# Interface mutations in a nanobody designed against a DUF4440 protein

Target, a DUF4440 domain-containing protein from leotiomyceta: MADDKTAITSLLRSYQTALNASSTSSVLELYTSDGVFMAQNFSTAVGTEAIAAAYDKTFAMITLSVDFDIIEIVPMNGEYAFARTASAGKVQLKSGGESAEVNQELFVLRKENGDWKIARYCFSSTLPPH

Starting nanobody: QVQLVESGGGLVQAGGSLRLSCAASGSSFSDNDMGWYRQAPGKERELVAAITSDGITIYADSVKGRFTISRDNAKNTVYLQMNSLKPEDTAVYYCNFVLVLLFGSIIPTNPYWGKGTPVTVSS

Structure prediction before any mutation:
């Protein structure tokens, strides 16, 4: 039986890779079909079309270079888990300029067709507005 | 083509209040996020507050609880209600269109700033 923590770690690394590649299609593959994305300062994105629009808008304007620190992974009932992460990285604007960003994240994860996926994702900055 | 006109500044005693207005020309005001910035003599311009097109508000720590940003899309106007003013709030205040980013950054998008509206808070 595959270790769920190992599979979830791979999912979170794939998410990191998709963000750093600015790839909306790669991000969407990692969400459940009923996924929800709750970004700081954005309206909640519910479902695949809204999620795609949120990431497309973001990647049109910025390039990300982020690293996730996986703080805990808590499997629950074989079908649900949550993960808590901290991330650090650089945001480069395509219009010019850059900023350093530090975030804390909560992922609610669920199996969909035997694969671990992101069901709910919420994050907030640990820096003041800048 | 887009013009931003700040008004409502003046001289006020510490503990007092002022309401700043920013009138924007252009057809897309309601689709844009808006921000207030301030610049004190010899200092860099800094973010004070921002409001998204859907009404989410964001404040610098130094003004939280004292300042309120709001918008009236019918009038193409953004407001800054400033209460419990302190001498440290003395600055020229500017509005701009902004882009609120996923990861907390708020970036002004119009490189042409207005003249601003001066605020002086006396002790």
């Amino acid at each position: 039986m595959a270790d769920d923590k190992t599979a979830i770690t791979s999912l979170l690394r794939s998410y990191q890779t998709a963000l750093n590649a600015s790839s909306t299609s790669s991000v969407l593959e990692l969400y459940t079909s009923d996924g929800v994305f709750m970004a700081q300062n954005f309206s909640t994105a519910v479902g695949t079309e809204a999620i795609a629009a949120a990431y497309d808008k973001t990647f049109a304007m910025i390039t990300l270079s982020v690293d996730f620190d996986i703080i805990e992974i808590v499997p629950m009932n074989g079908e649900y888990a949550f993960a808590r992460t901290a991330s650090a990285g650089k945001v480069q604007l395509k219009s010019g300029g850059e900023s350093a960003e530090v975030n804390q994240e909560l992922f609610v994860l669920r199996k969909e067709n035997g694969d671990w996926k992101i069901a709910r994702y919420c994050f907030s900055s640990t820096l003041p507005p800048h | 083509q887009v013009q931003l006109v700040e008004s409502g500044g003046g001289l006020v005693q510490a503990g007092g209040s002022l309401r700043l207005s920013c009138a924007a020309s252009g057809s897309s005001f309601s689709d844009n996020d808006m921000g207030w910035y301030r610049q004190a003599p010899g200092k860099e311009r800094e973010l004070v507050a921002a409001i998204t097109s859907d009404g989410i508000t964001i404040y610098a720590d130094s003004v939280k609880g004292r300042f309120t940003i709001s918008r009236d899309n019918a009038k193409n106007t953004v407001y800054l209600q400033m209460n419990s003013l302190k001498p440290e709030d003395t600055a020229v205040y500017y509005c701009n269109f902004v882009l609120v980013l996923l990861f907390g950054s708020i970036i002004p998008t119009n490189p042409y700033w207005g003249k601003g509206t001066p605020v002086t808070v006396s002790s």

The site comprised target loops around Asn41 and His130, a helix bearing Thr58 and Met61, and strands bearing Ile62, Leu64, Leu93, Glu101 and Phe123. The binder engaged it mainly through CDR3, supported by CDR2. Numbering is sequential along each chain, and mutations always refer to the binder.

All structures and binding effects reported here were computed, not measured. Each mutant was made from and compared with the incumbent, the best design so far.

## Phe101 and Pro107

The first mutant had phenylalanine in place of Leu101 and proline in place of Ile107, CDR3 residues that had packed against target Ile62 and Leu93, respectively. Its predicted affinity trailed that of the incumbent. No reliable pose emerged; the larger ring or proline's backbone constraint may have distorted the loop.

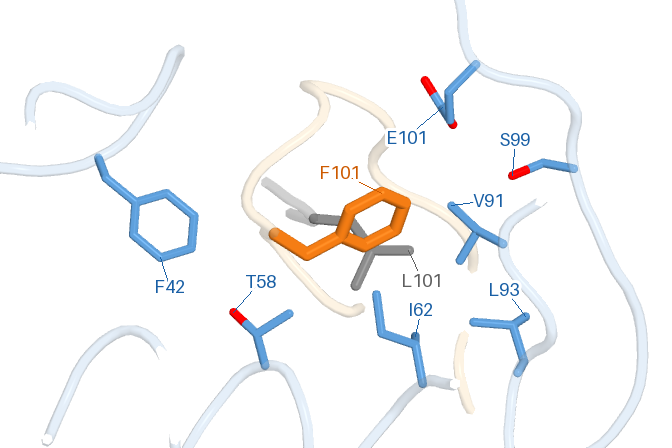
Phenylalanine in place of Leu101 near target Ile62 and Leu93, with old side chains gray, new ones orange and target residues blue. In every panel, a dashed line is a polar contact in that particular model; only those that persist from model to model count as bonds in the text.

## Phe104 and Tyr105

Phenylalanine was put in place of Gly104, which had grazed target Asn41 and His130, and tyrosine in place of Ser105, which had hydrogen-bonded to target Ser99, Glu101 and His130. For this pair, predicted binding was lower. The pose was uncertain, but two rings plausibly crowded a turn built from small residues.

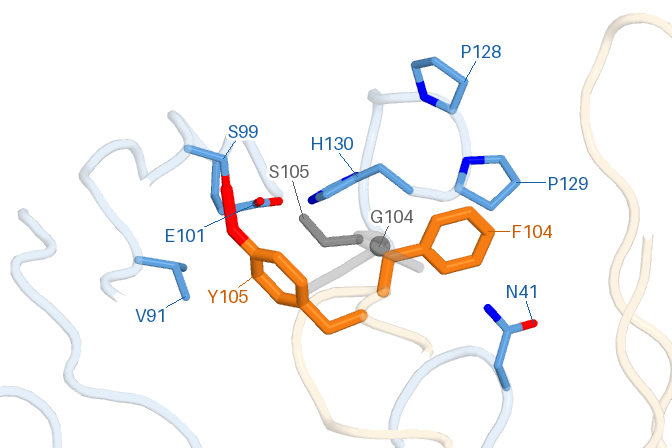
Phenylalanine in place of Gly104 and tyrosine in place of Ser105, near target Glu101 and His130.

## Lys101 and Tyr103

This mutant carried lysine in place of Leu101, which had contacted target Ile62, and tyrosine in place of Phe103, which had rested against target Leu64, Glu101 and Phe123. Adding both was expected to weaken binding. No dependable pose resulted; a charge or hydroxyl may have suited these largely nonpolar surroundings poorly.

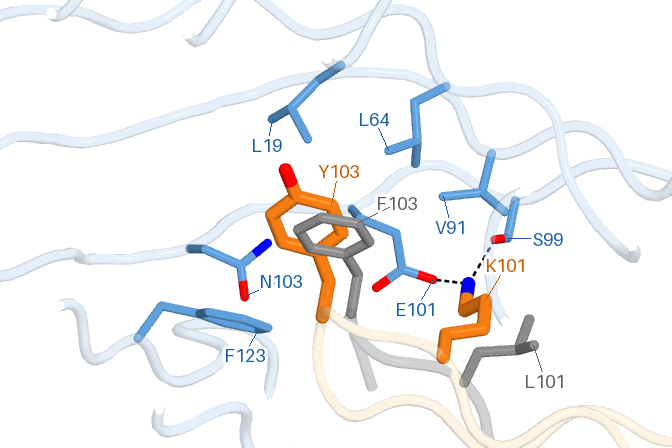
Lysine in place of Leu101 and tyrosine in place of Phe103, near target Leu64 and Phe123.

## Tyr54 and Val58

In CDR2, tyrosine stood in place of Asp54, a hydrogen-bond partner of target Ser43, and valine in place of Ile58, which had touched target Asn41 and Pro129. In this binder, the pair reduced predicted binding. The mutant could not be placed confidently, leaving the cause unresolved.

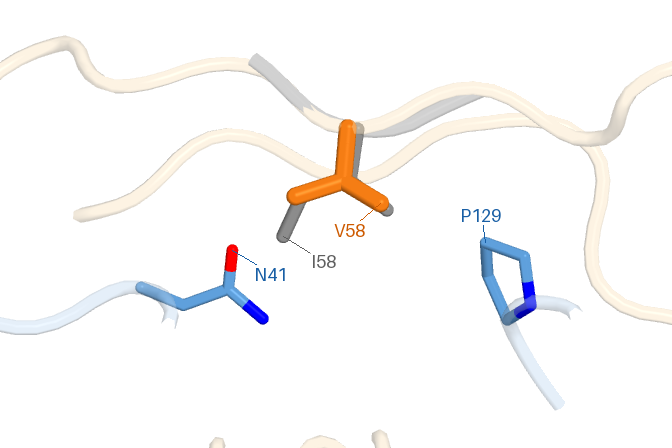
Valine in place of Ile58, beside target Asn41 and Pro129.

## Val58 and Thr59

Valine in place of Ile58 was next paired with threonine in place of Tyr59, which had only brushed target Pro129. Predicted affinity roughly equalled that of the incumbent, which was retained. Val58 preserved both of isoleucine's contacts, and Thr59 remained peripheral. This suggested that Tyr54 had caused the preceding loss.

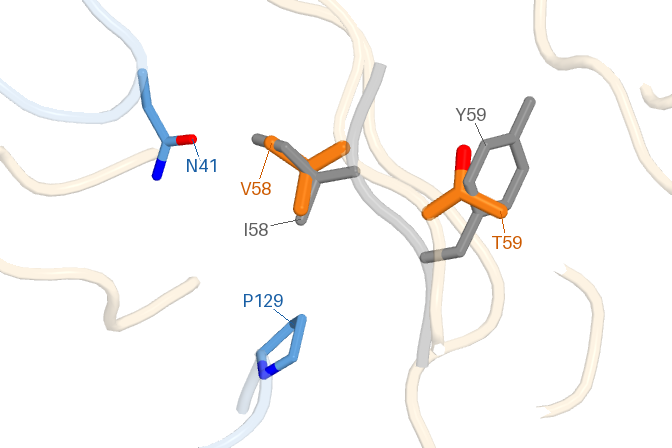
Valine in place of Ile58 and threonine in place of Tyr59, near target Asn41 and Pro129.

## Glu54, Ala99, Pro102 and Leu107

This mutant combined glutamate in place of Asp54, alanine in place of Leu99, proline in place of Leu102 and leucine in place of Ile107. The old residues had contacted, respectively, target Ser43; Met61; Phe37, Ala39, Phe42 and Thr58; and Leu93. For this combination, predicted binding was higher, and it became the incumbent.

Glu54 and Ala99 made only marginal contact, Pro102 packed against target Phe42, and Leu107 retained target Leu93. The backbones of binder Leu101 and Phe103 gained hydrogen bonds to target Asn41, and Phe103 reached target Val91. Proline may have stiffened the loop in a favorable shape, although its contribution was not isolated.

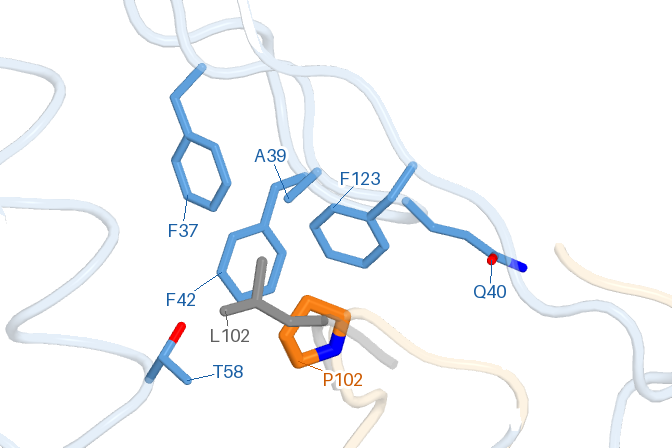
Proline in place of Leu102, near target Phe37, Phe42 and Thr58.

## Asp101, Asp102, Ile105 and Ile107

Aspartate was put in place of both Leu101 and Pro102, which together had covered target Met61, Ile62 and Phe42. Isoleucine went in place of both Ser105, with its hydrogen bonds, and Leu107, beside target Leu93. Adding these mutations was expected to make binding much weaker. No credible pose remained; charges on a hydrophobic patch and loss of the serine hydroxyl were both plausible causes.

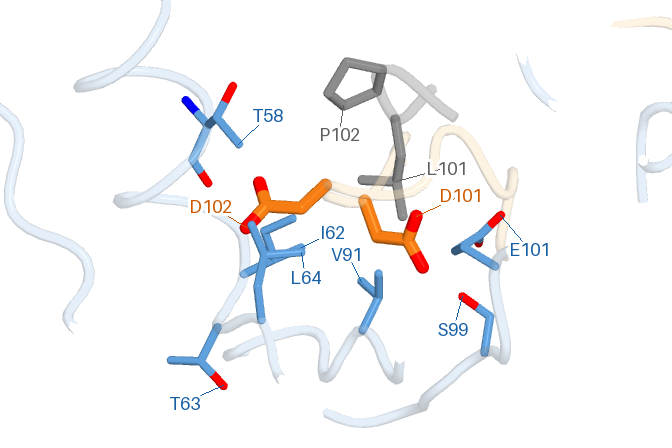
Aspartate in place of Leu101 and Pro102, overlaid on the earlier design's pose near target Thr58 and Ile62.

## Phe101 and His103

Phenylalanine in place of Leu101, beside target Met61 and Ile62, accompanied histidine in place of Phe103, whose contacts included target Leu64, Val91 and Phe123. In this binder, the pair sharply reduced predicted binding. The pose was unreliable, but histidine's smaller, polar ring may have filled the pocket poorly, or Phe101 may have been too bulky.

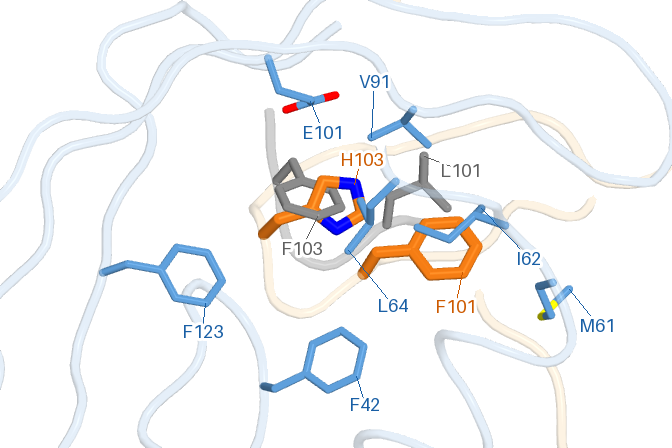
Phenylalanine in place of Leu101 and histidine in place of Phe103, near target Ile62, Leu64 and Phe123.

## Val102 and Ile107

This mutant had valine in place of Pro102 and isoleucine in place of Leu107, neighbors of target Phe42 and Leu93, respectively. Its predicted affinity trailed the incumbent's. Ile107 kept its contact and Val102 added target Thr58 and Phe123, but both backbone bonds to target Asn41 vanished, as did Phe103's contact with target Val91. Loop shape apparently mattered more than extra packing.

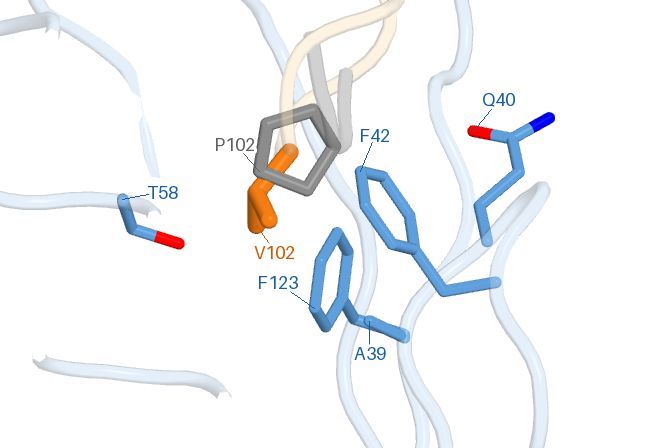
Valine in place of Pro102, near target Phe42, Thr58 and Phe123.

## Ser102 and Met106

Serine was put in place of Pro102, beside target Phe42, and methionine in place of Ile106, whose backbone had paired with that of target His130. For this mutant, predicted binding was lower. Ser102 touched target Phe42 and Phe123, Met106 kept the pairing and added target Pro129, and Leu107 reached target Glu98. Binder Ser105, however, lost its bond to His130. That loss, or a hydroxyl between aromatic rings, may have outweighed the gains.

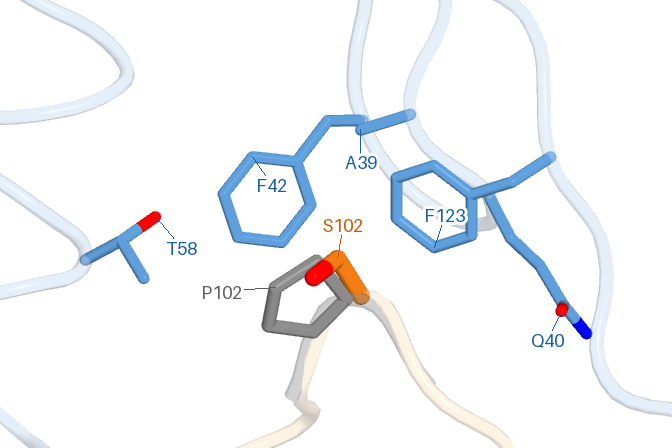
Serine in place of Pro102, near target Phe42 and Phe123.

## His102, Thr105, Val106 and Asp110

Histidine in place of Pro102, threonine in place of Ser105 and valine in place of Ile106 altered residues contacting target Phe42, Ser99, Glu101 and His130. Aspartate in place of Asn110 altered one without a stable contact. Adding all four was expected to weaken binding greatly. With no trustworthy pose, the loss could not be assigned to any one mutation.

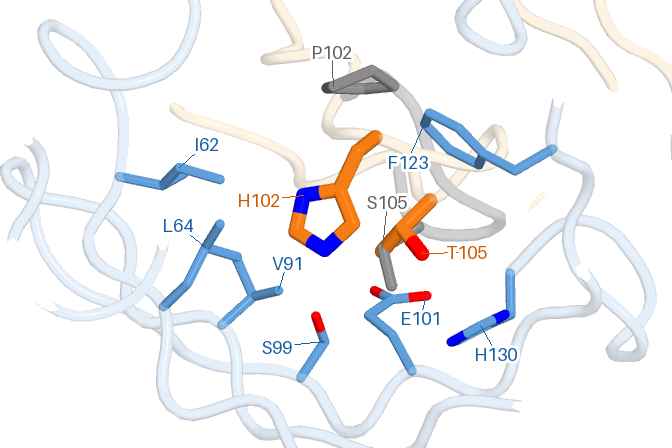
Histidine in place of Pro102 and threonine in place of Ser105, overlaid on the earlier design's pose near target Glu101, Phe123 and His130.

## Tyr103 and His104

Tyrosine stood in place of the pocket-filling Phe103, and histidine in place of Gly104, whose backbone had bonded to target Glu101 and His130. In this binder, the pair strongly reduced predicted binding. Tyr103 kept target Ile62, Leu64 and Phe123 but lost Asn41, Val91 and Glu101. His104 packed against target Ser125, Leu127 and His130 without glycine's bonds, and Ser105 lost its His130 bond. The added bulk probably displaced the turn.

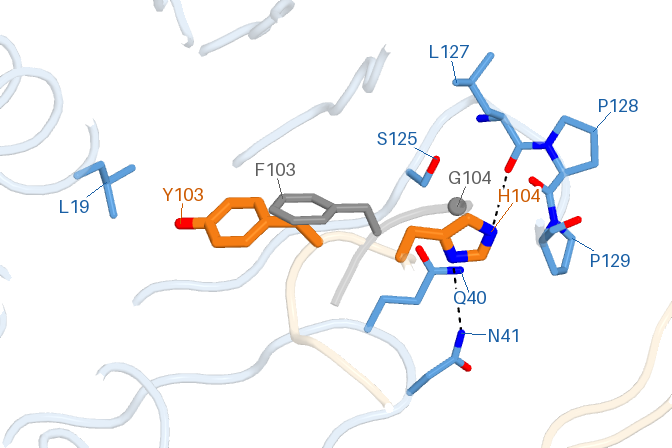
Tyrosine in place of Phe103 and histidine in place of Gly104, near target Asn41, Ser125 and Leu127.

## Lys52 and Asp54

In CDR2, lysine was put in place of Thr52, which had no persistent contact, and aspartate in place of Glu54, which had grazed target Ser43. Predicted affinity exceeded that of the incumbent, and both mutations were carried forward. Asp54 remained marginal, whereas Lys52 packed against target Asn41. Lysine's reach may have outweighed repulsion from nearby target Lys57, although it was not tested alone.

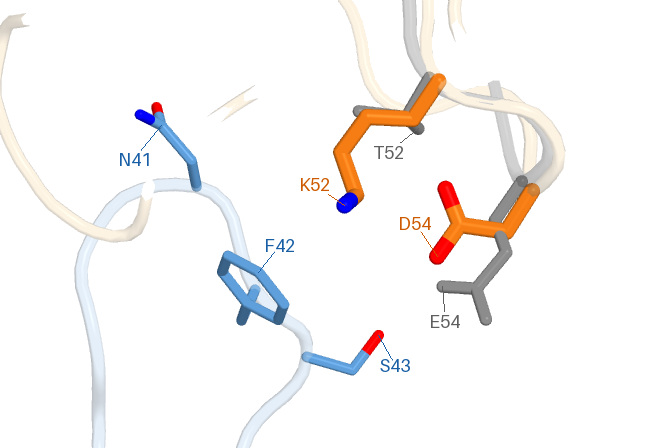
Lysine in place of Thr52 and aspartate in place of Glu54, near target Asn41 and Ser43.

## Leu99 and Ile107

Leucine in place of Ala99 and isoleucine in place of Leu107 restored two starting residues at positions then contacting target Leu93. For this pair, predicted binding was higher, making it the incumbent. Leu99 regained target Met61 and Ile107 kept Leu93. Binder Leu101 gained target Leu93 and binder Phe103 gained target Asn103, although Gly104 lost its bond to target Glu101. Fuller hydrophobic coverage was the likely benefit.

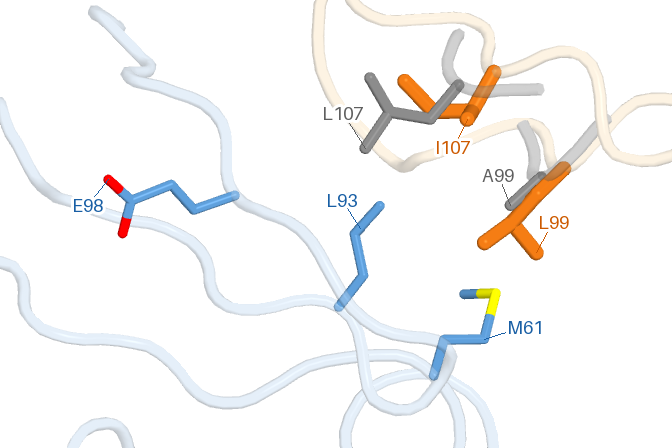
Leucine in place of Ala99 and isoleucine in place of Leu107, near target Met61 and Leu93.

## Tyr54 and Met103

This mutant carried tyrosine in place of Asp54, at the edge of target Ser43, and methionine in place of Phe103, which had filled the pocket around target Leu64, Val91 and Phe123. Adding both was expected to make binding far weaker. No confident placement was obtained. Flexible methionine may have substituted poorly for a flat ring, but Tyr54 had also accompanied an earlier loss.

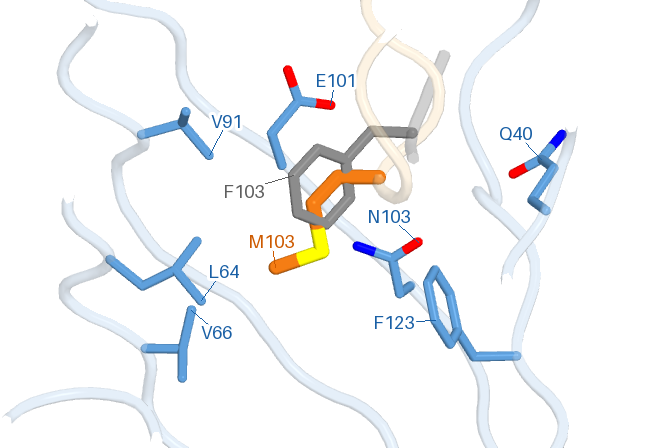
Methionine in place of Phe103, near target Leu64, Val91 and Phe123.

## Final design and target preferences

The best design, the Leu99 and Ile107 mutant, had the sequence: QVQLVESGGGLVQAGGSLRLSCAASGSSFSDNDMGWYRQAPGKERELVAAIKSDGITIYADSVKGRFTISRDNAKNTVYLQMNSLKPEDTAVYYCNFVLVLPFGSIIPTNPYWGKGTPVTVSS

It differed from the start only by lysine in place of Thr52 and proline in place of Leu102. Its predicted binding was far stronger, and its interface was modelled with confidence.

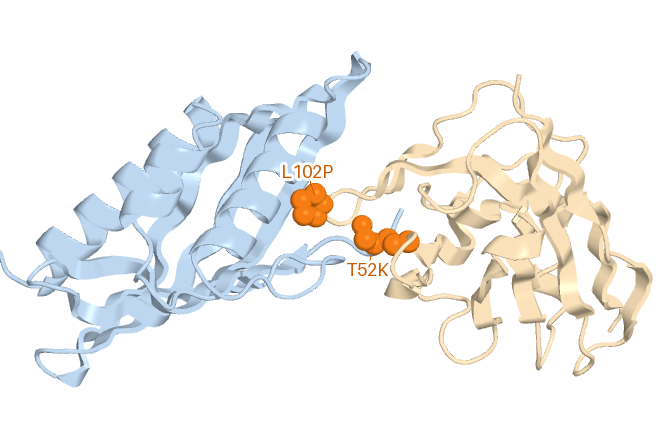
The final complex, with the target pale blue, the binder pale orange and side chains differing from the start as orange spheres.

The predictions favored a hydrophobic CDR3, with binder Phe103 in the pocket around target Leu64, Val91 and Phe123, and aliphatic residues at binder positions 99, 101 and 107 against target Met61 and Leu93. They favored Pro102 against target Phe42, flanked by backbone bonds to target Asn41. Small Gly104 and Ser105, with the Ile106 backbone, secured target His130. In CDR2, Lys52, Ile56 and Ile58 surrounded target Asn41, and valine appeared tolerable at position 58.

Although mutations were always tested in combination, the predictions argued against charged or polar residues at binder positions 101 and 102, an aromatic ring at 101, replacement of Phe103, added bulk at 104 or 105, and tyrosine at 54.